Interviewer: What is the target, and where does the binder sit?

Designer: The target is the bacterial protein HicB, annotated as a pilus assembly protein. An antibody Fv is modelled against a site made of helix, strand and loops, mixing acidic and hydrophobic side chains. All structures and binding effects here are inferred by computation, not observed.

Interviewer: The target sequence is: MKPEDRYHRFVRWSDEDQCYIGYCPDLYFGGTCHGEQEEATYAELCSIVRDEIAHRLAKGEVLPKPAVRATRDLDFAAA

The starting Fv, numbered sequentially along each chain rather than by an antibody scheme, is: VH: QVQLQQSDAELVKPGASVKISCKASGYNVQYFEIHWVKQKPEQGLEWIGYIIIKDGITKYNEKFKGKATLTADKSSSTAYMQLNSLTSEDSAVYFCKMEATEYWGQGTTLTVSS VL: DIVMTQSQKFMSTSLGNRVSVTCKASQNVDNNLAWFQQKPGQSPKTLIYSASNRVSGVPDRFTGSGSGTDFTLTINNVQSEDLAEYFCQQHRRSPRTFGGGTKLEIK

Predicted complex (target, then binder):
């Protein structure tokens, strides 16, 4: 298991910016990369996260405890 | 660790221009939106716009188009805001803020006085 | 533009009390709301993002609640260091807009 596999990552459409934005909440509190294509934005997000983790580990930093998980609508879960 | 270091306070005359800098130190900072915010004494905060250092993409609050120009230098990881045709209404503290990390610069006080 | 309204400009309280700072949006902003703290002479500091999520390092006595148009920042067990101005901001639609602020005084 790679270190980055522990961190939930996702891409969401932004009405504010009219583009897709990549997120990794355990490492970044806001949006990171932008893109017009969802899949390409996700690939860039994954590259950002891998590079960030590698950089922190090379500096001897302790990685944050992964705490963010995907949320499910309870109505969908009941169905 | 991300930090935002802004340039020093400015005292300028009406009609002049000023360029305020915001140096981003840290990894991956070229990908993130750097937002600019104006705060006048006893008034609220106003969003000016943002720039992304990597590609120079900008977005402006329409209220500030023509007043503010956002640029960036990739090699120094520095965002700039130029304010033109200064008046006393431009006297404020200006902040930069990194979207991805919620870090704020220390602020740059601009005083426009004769 | 989405107008953000903080109806109480000033609040005064005593150490240990609970206070609630309110923020109302002129139209739906979902959970795209942040709370900032600004102490005298300092830069703003983000306390809460996405309406209810505490930024790492912010004491758990700060809680955010609400969605849509009505939002509340609650400060439990108020401490002397909580002397500050508190702002809400929406980022659902451009331009981003801030509430007018609420100054908290501590007796």
């Amino acid at each position: 298991m790679k270190p980055e596999d522990r961190y939930h990552r996702f891409v969401r459409w932004s009405d504010e910016d009219q583009c897709y934005i990549g997120y990794c909440p355990d490492l970044y509190f806001g949006g990171t990369c932008h893109g017009e294509q969802e899949e390409a934005t996700y690939a860039e997000l994954c590259s950002i996260v891998r590079d960030e983790i590698a950089h922190r580990l090379a500096k001897g930093e302790v990685l944050p405890k992964p705490a963010v998980r995907a949320t499910r609508d309870l109505d969908f879960a009941a169905a | 660790q991300v930090q935002l270091q802004q340039s020093d306070a400015e005292l300028v005359k009406p009609g002049a221009s000023v360029k305020i800098s915001c140096k981003a130190s840290g990894y991956n900072v070229q990908y993130f939106e750097i937002h600019w915010v104006k705060q006048k004494p006893e008034q609220g905060l106003e969003w000016i716009g943002y720039i992304i250092i990597k590609d120079g993409i900008t977005k402006y609050n329409e209220k500030f188009k023509g007043k503010a120009t956002l640029t960036a230098d990739k090699s120094s990881s520095t965002a700039y805001m130029q304010l033109n045709s200064l008046t006393s209404e431009d006297s404020a503290v200006y902040f930069c803020k990194m979207e991805a990390t919620e870090y704020w610069g220390q602020g740059t006080t601009l005083t426009v006085s004769s | 533009d989405i107008v953000m309204t903080q109806s109480q400009k000033f609040m005064s309280t005593s150490l240990g009390n609970r206070v609630s700072v309110t923020c109302k949006a002129s139209q739906n902003v979902d959970n795209n709301l942040a709370w900032f703290q600004q102490k005298p002479g300092q830069s703003p500091k983000t306390l809460i993002y996405s309406a209810s999520n505490r930024v790492s390092g912010v004491p758990d006595r700060f809680t955010g609640s609400g969605s849509g148009t009505d939002f509340t920042l609650t400060i439990n067990n108020v401490q002397s260091e909580d002397l500050a101005e508190y702002f809400c901001q929406q980022h659902r639609r451009s331009p981003r807009t801030f509430g007018g602020g609420t100054k908290l005084e501590i007796k």

Up, down or flat: binding after heavy-chain p.Asn28Ile + p.Tyr31Met?

Designer: Far down, by prediction. Heavy-chain Asn28 in CDR-H1 hydrogen-bonds to target Tyr28 and the Ile48 backbone, while heavy-chain Tyr31 rests against target Glu44 and Ile48. Isoleucine's side chain cannot make those bonds, which may matter, but the variant has no reliable pose to inspect.

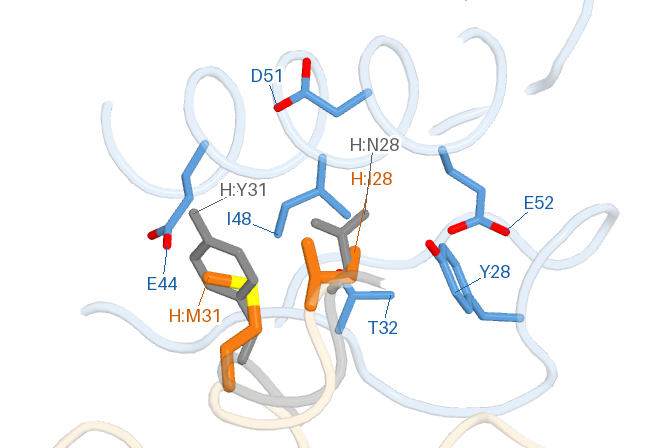
Heavy-chain p.Asn28Ile + p.Tyr31Met near target Tyr28, Glu44 and Ile48, with old side chains gray, new ones orange and target residues blue. Only one of the repeated predictions is pictured each time, with dashes for its possible hydrogen bonds; some don't hold up in repeat predictions, and the text doesn't count them.

Interviewer: Does heavy-chain p.Ala100Leu + p.Thr101Val favour or disfavour binding?

Designer: It strongly disfavours predicted binding. In CDR-H3, heavy-chain Ala100 touches target Tyr28 and bonds backbone to backbone with Phe29; heavy-chain Thr101 only grazes them. The variant's placement is uncertain, but such a close approach may leave no room for leucine.

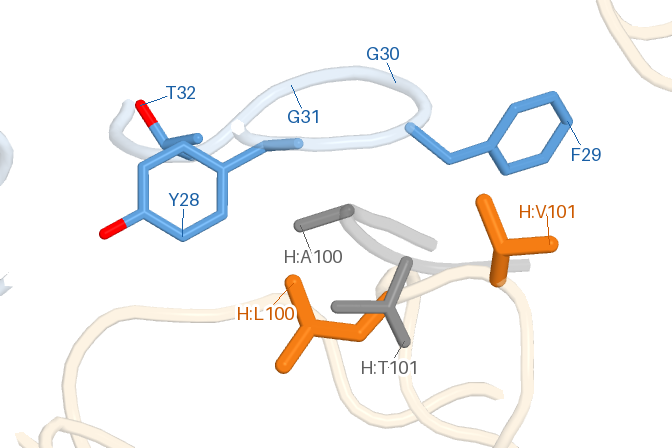
Heavy-chain p.Ala100Leu + p.Thr101Val beside target Tyr28 through Thr32.

Interviewer: True or false: heavy-chain p.Phe32Tyr + light-chain p.Ser94Pro binds less tightly than the running best.

Designer: True, much less tightly in the prediction. Heavy-chain Phe32 lies against target Tyr28 and Thr32, and light-chain Ser94 in CDR-L3 brushes target Glu16. No dependable pose emerges. Burying a hydroxyl or stiffening the loop with proline could each be costly.

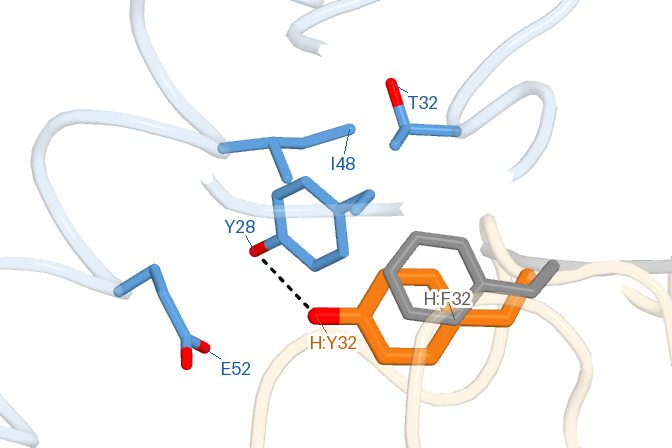
Heavy-chain p.Phe32Tyr with target Tyr28, Thr32 and Ile48.

Interviewer: Which way does binding go with heavy-chain p.Asn28Trp + light-chain p.Arg96His?

Designer: It is predicted to fall steeply. The edits remove heavy-chain Asn28's hydrogen-bonding amide and light-chain Arg96's salt bridge to target Glu16. The new contacts are unclear, though bulky tryptophan and mostly neutral histidine seem poor substitutes.

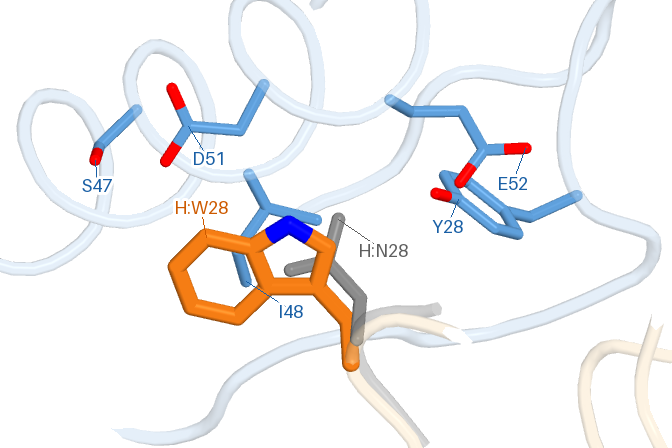
Heavy-chain p.Asn28Trp near target Tyr28, Ile48 and Asp51.

Interviewer: Comment on whether heavy-chain p.Asn28Leu + light-chain p.Ser94Tyr favours binding.

Designer: It heavily disfavours modelled binding. Leucine is about asparagine's size but lacks its polar end, while tyrosine adds bulk where serine skims target Glu16. Without a trustworthy pose, either remains a possible cause.

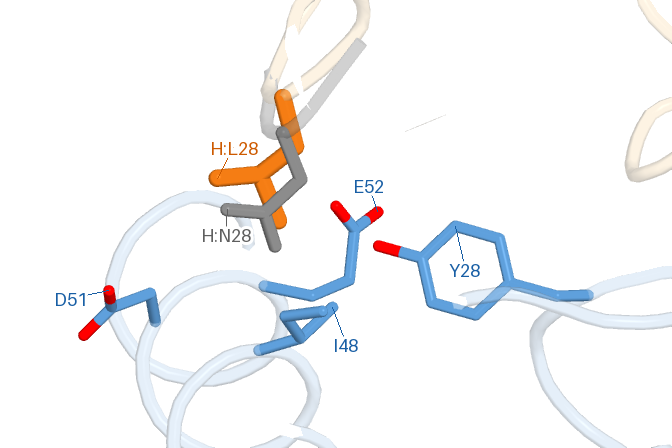
Heavy-chain p.Asn28Leu near target Tyr28, Ile48 and Glu52.

Interviewer: True or false: heavy-chain p.Tyr31Ile + p.Phe32Ser weakens binding.

Designer: True, and the expected loss is large. The two original rings cover target Tyr28, Thr32, Glu44 and Ile48. Smaller side chains probably leave that surface poorly covered, although the variant cannot be placed with confidence.

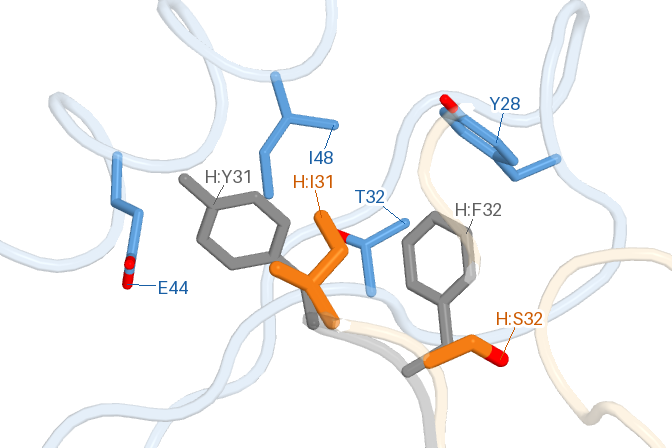
Heavy-chain p.Tyr31Ile + p.Phe32Ser, laid onto the earlier design's pose, with target Tyr28, Thr32, Glu44 and Ile48.

Interviewer: Up, down or flat after heavy-chain p.Tyr31Arg + p.Tyr50Asn?

Designer: Down, as computed, so the starting design remains the running best. Heavy-chain Arg31 still touches target Ile48 and gains salt bridges to Glu44 and Asp51. However, heavy-chain Asn50 in CDR-H2 loses tyrosine's hydrogen bond and packing with target Asp17, and heavy-chain Asn28 stops packing against target Ile48. New salt bridges apparently need not repay losses elsewhere.

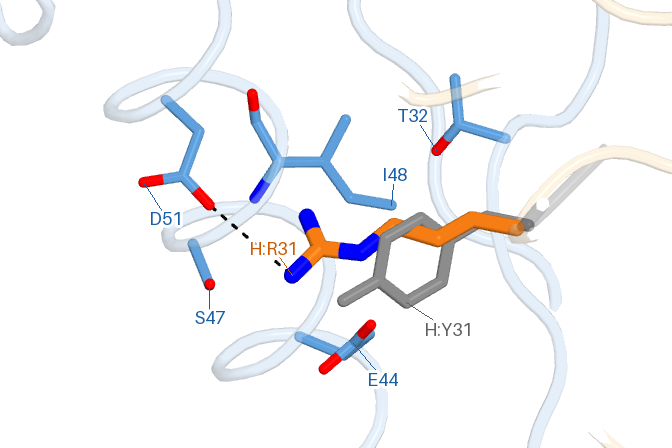
Heavy-chain p.Tyr31Arg with target Glu44, Ile48 and Asp51.

Interviewer: Does heavy-chain p.Tyr27Gln + p.Ala100Trp help or hinder binding?

Designer: It greatly hinders predicted binding. Heavy-chain Tyr27 lies along target Asp51, Glu52 and His55, and heavy-chain Ala100 sits close to the target backbone. The variant's pose is unresolved; losing one ring and forcing in another could both hurt.

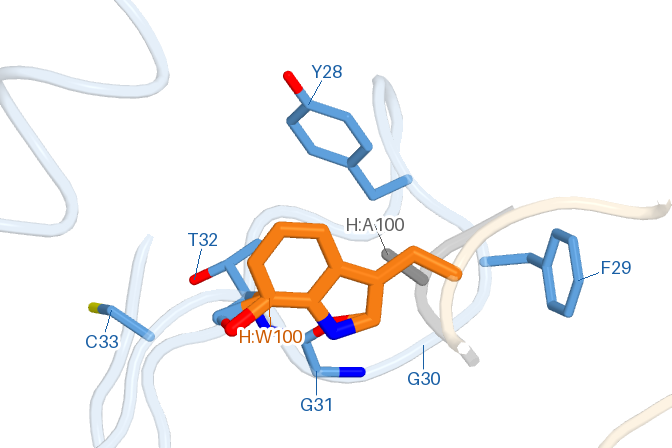
Heavy-chain p.Ala100Trp beside target Tyr28 through Cys33.

Interviewer: True or false: heavy-chain p.Ala100Gly + light-chain p.Ser94Arg binds less tightly than the running best.

Designer: False; it is predicted to bind more tightly, and both edits carry forward. Heavy-chain Gly100 gives up contact with target Tyr28 but keeps the backbone bond to Phe29. Light-chain Arg94 reaches further than serine, forming salt bridges with target Glu16 and Asp17, and its backbone bonds to Glu16.

Elsewhere, heavy-chain Tyr31 gains target Cys33, heavy-chain Tyr50 shifts its packing from target Asp17 to His34, and heavy-chain Asn28 and Lys59 lose hydrogen bonds to target Tyr28 and Glu16, respectively. Positive charge plausibly suits the acidic loop, but neither edit can take sole credit.

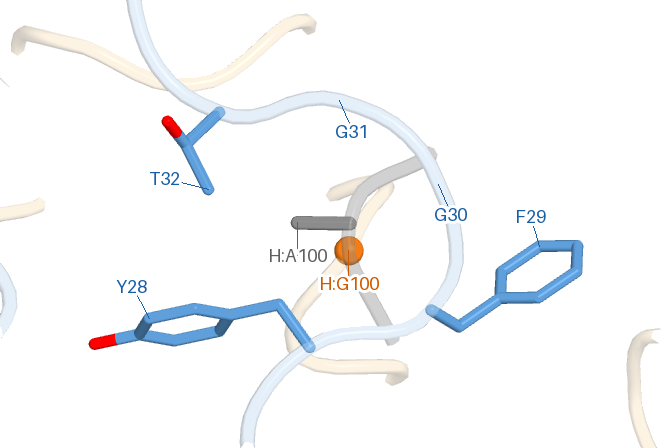
Heavy-chain p.Ala100Gly beside target Tyr28, Phe29 and Gly30.

Interviewer: Up, down or flat with heavy-chain p.Phe32Tyr + light-chain p.Ser50His?

Designer: Sharply down in the prediction. Heavy-chain Phe32 now nestles among target Tyr28, Thr32 and Ile48, whereas light-chain Ser50 has no lasting target contact. That casts suspicion on the added hydroxyl, though there is no firm pose to confirm it.

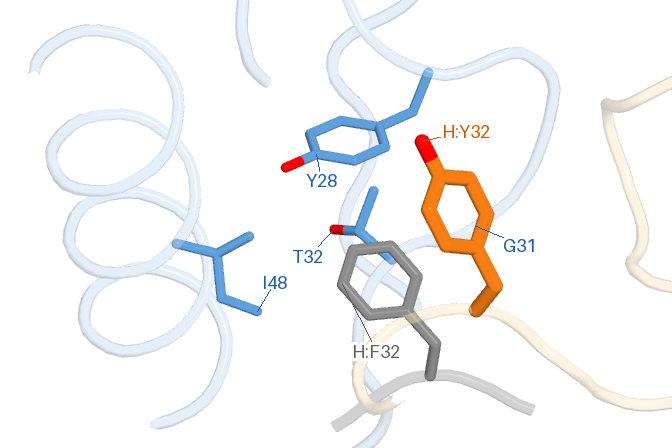
Heavy-chain p.Phe32Tyr with target Tyr28, Gly31, Thr32 and Ile48.

Interviewer: Is binding favoured or disfavoured by heavy-chain p.Phe32Tyr + p.Lys59Asp?

Designer: Strongly disfavoured, as modelled. Heavy-chain Lys59 touches target Asp17, so aspartate could bring repulsion, but again no reliable pose results. Tyrosine at heavy-chain 32 fares badly with three different partners, which suggests, without isolating it, that its hydroxyl does not fit.

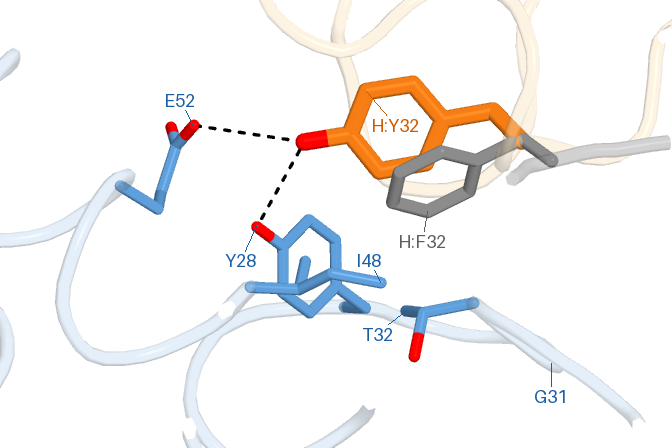
Heavy-chain p.Phe32Tyr with target Tyr28, Thr32, Ile48 and Glu52.

Interviewer: True or false: heavy-chain p.Tyr31Phe + p.Tyr50Arg loosens binding.

Designer: False; predicted binding tightens, and this becomes the running best. Heavy-chain Phe31 keeps tyrosine's contacts with target Cys33, Glu44 and Ile48, so the hydroxyl looks dispensable. Heavy-chain Arg50 trades a hydrogen bond to target Asp17 and contact with His34 for a salt bridge to Asp17. That charge pairing may help, though the two edits are not separated.

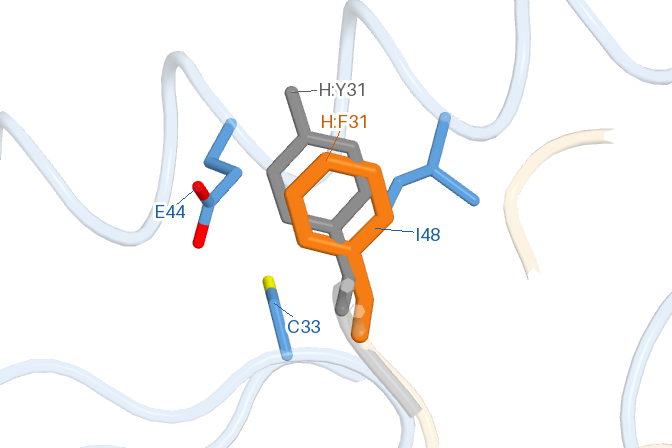
Heavy-chain p.Tyr31Phe with target Cys33, Glu44 and Ile48.

Interviewer: Does binding rise, fall or hold after heavy-chain p.Tyr27Glu + p.Ile52Leu?

Designer: Computed binding falls a long way. Heavy-chain Tyr27 lies against target Glu52 and His55 and hydrogen-bonds to Glu52. Glutamate bonds to target His55 but sits near the like charge of Asp51. Heavy-chain Leu52 keeps isoleucine's contact with target His34.

The pose shifts, perhaps through repulsion: heavy-chain Asn28 leaves target Ile48 for Asp51, and heavy-chain Lys54 picks up target His34.

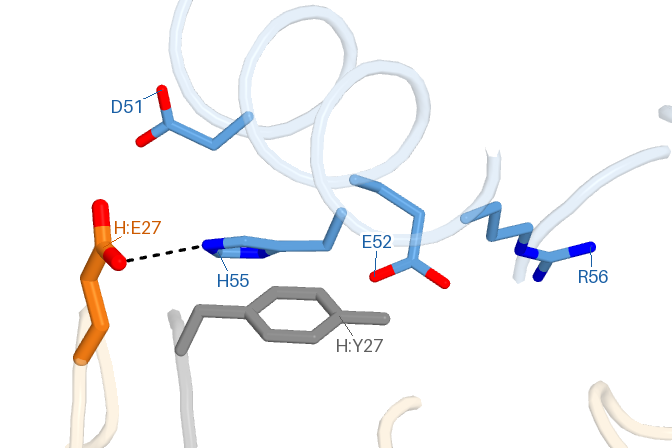
Heavy-chain p.Tyr27Glu near target Asp51, Glu52 and His55.

Interviewer: Comment on whether heavy-chain p.Glu99Asp + light-chain p.Arg94Lys favours binding.

Designer: It disfavours predicted binding. Either acid at heavy-chain 99 only skims target Gly31. Light-chain Lys94 keeps the salt bridge to target Asp17 and most contact with Glu16, but its own backbone no longer bonds there. Heavy-chain Phe31 also loses target Cys33. These modest changes explain the drop only partly.

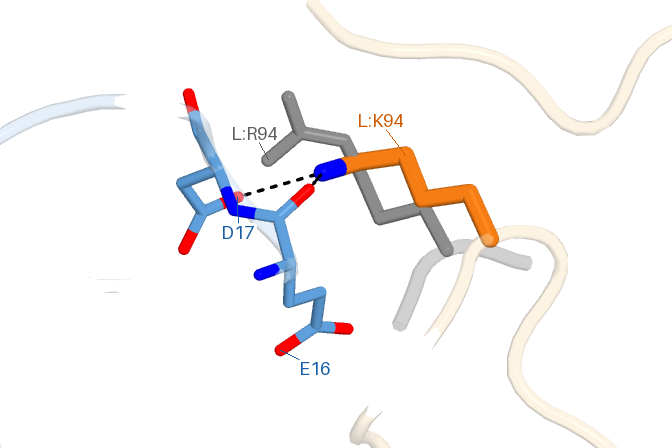
Light-chain p.Arg94Lys with target Glu16 and Asp17, the old binder laid onto the new pose.

Interviewer: True or false: heavy-chain p.Gly100Met + light-chain p.Arg94His binds less tightly than the running best.

Designer: True, far less tightly by prediction. Heavy-chain Met100 touches target Tyr28, Gly30, Gly31 and Thr32 but loses the backbone bond to Phe29. Light-chain His94 stays against target Glu16 without the Asp17 salt bridge. Heavy-chain Phe31 and Thr101 lose target Cys33 and Tyr28, respectively. Methionine's extra packing seems a poor exchange.

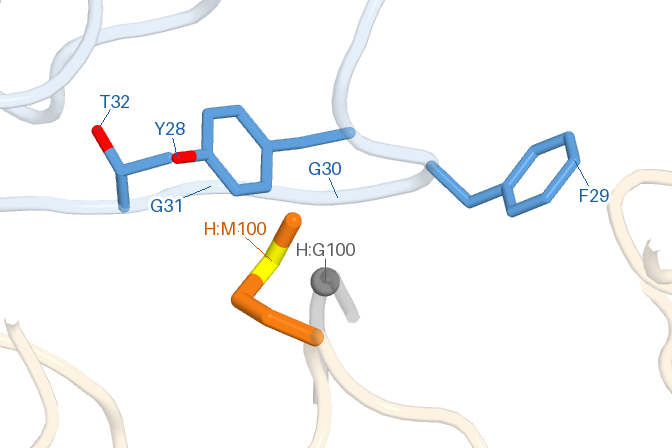
Heavy-chain p.Gly100Met beside target Tyr28 through Thr32.

Interviewer: Up, down or flat: heavy-chain p.Glu33Gln + light-chain p.Asp30Gly?

Designer: Down, in the model. Heavy-chain Glu33 sits near the like charge of target Asp17, yet touches and hydrogen-bonds to His34. Glutamine bonds to target Asp17 instead and lets go of His34. Light-chain Gly30 brushes target Asp75, where aspartate has no steady contact, and heavy-chain Tyr27, Phe31 and Thr101 shed contacts. Holding target His34 may matter more than relieving the repulsion.

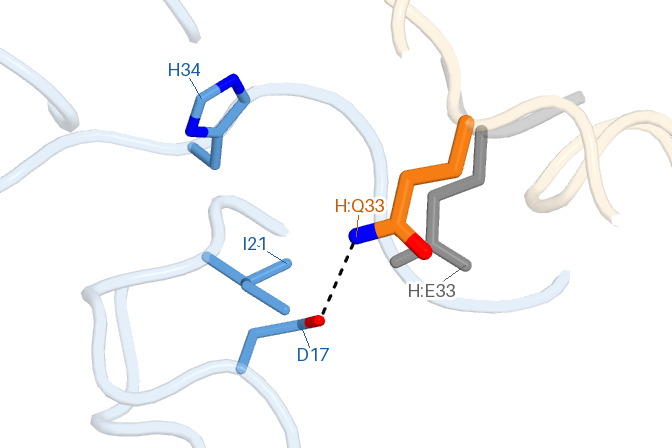
Heavy-chain p.Glu33Gln with target Asp17, Ile21 and His34.

Interviewer: Does light-chain p.Asp30Glu + p.Arg92Ser favour or disfavour binding?

Designer: Neither; expected binding is about equal, and the running best stays. Neither acid at light-chain 30 holds the target. Light-chain Arg92 by now only grazes target Glu16, so serine's lack of contact probably costs little.

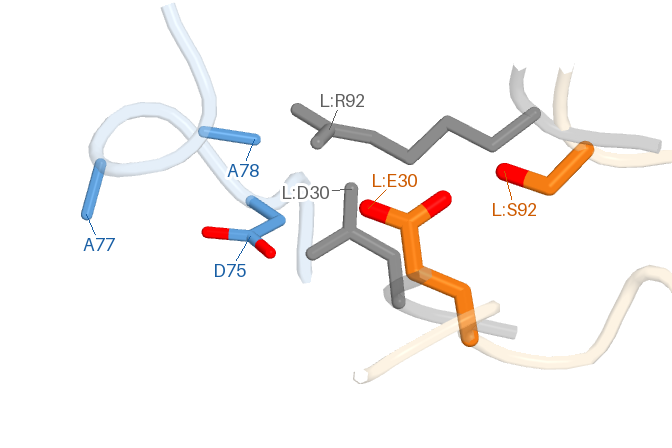
Light-chain p.Asp30Glu + p.Arg92Ser with target Asp75, Ala77 and Ala78.

Interviewer: True or false: light-chain p.Asp30Glu + p.Tyr49Thr weakens binding.

Designer: False; predicted binding is tighter, and both edits are kept. Light-chain Glu30 still makes no steady contact, while threonine at light-chain framework position 49 meets target Phe29, as tyrosine does. The previous flat trial hints that threonine matters more, but the contacts do not explain the gain.

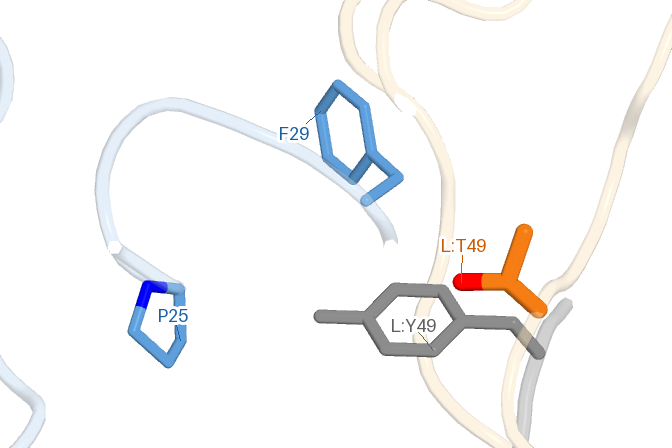
Light-chain p.Tyr49Thr with target Pro25 and Phe29.

Interviewer: Which design is best overall?

Designer: The one carrying heavy-chain p.Tyr31Phe + p.Tyr50Arg + p.Ala100Gly and light-chain p.Asp30Glu + p.Tyr49Thr + p.Ser94Arg. Its interface is confidently modelled, and its predicted binding is far better than the starting design's.

Its sequence is: VH: QVQLQQSDAELVKPGASVKISCKASGYNVQFFEIHWVKQKPEQGLEWIGRIIIKDGITKYNEKFKGKATLTADKSSSTAYMQLNSLTSEDSAVYFCKMEGTEYWGQGTTLTVSS VL: DIVMTQSQKFMSTSLGNRVSVTCKASQNVENNLAWFQQKPGQSPKTLITSASNRVSGVPDRFTGSGSGTDFTLTINNVQSEDLAEYFCQQHRRRPRTFGGGTKLEIK

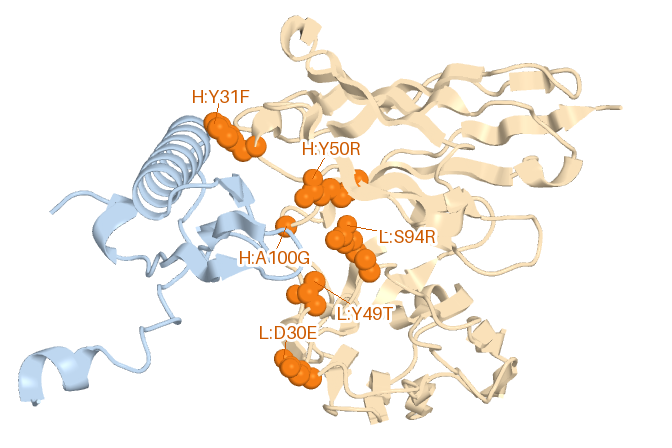
The whole final complex, with the target pale blue, the binder pale orange and side chains that differ from the start as orange spheres.

Interviewer: What does this target want from a binder?

Designer: The predictions favour an aromatic CDR-H1: heavy-chain Tyr27 against target Glu52 and His55, heavy-chain Phe31 over target Cys33, Glu44 and Ile48, and heavy-chain Phe32 against target Tyr28 and Thr32. Among these rings, the small amide of heavy-chain Asn28 bonds to the target Ile48 backbone.

They also favour a tiny residue at heavy-chain 100, where glycine's backbone meets that of target Phe29. Heavy-chain Glu102 and light-chain Thr49, Val55 and Ser56 gather around the same target residue. The acidic spots take positive partners: heavy-chain Arg50 for target Asp17, light-chain Arg94 for target Glu16, and heavy-chain Lys54 for target Glu44. Heavy-chain Glu33 and Ile52 hold target His34.

Because the edits come in pairs, what to avoid is an inference. In the heavy chain, the predictions argue against bulk at 100, tyrosine at 32, hydrophobic replacements at 28, losing the rings at 27, 31 or 32, and neutralising Glu33 at the expense of its hold on target His34.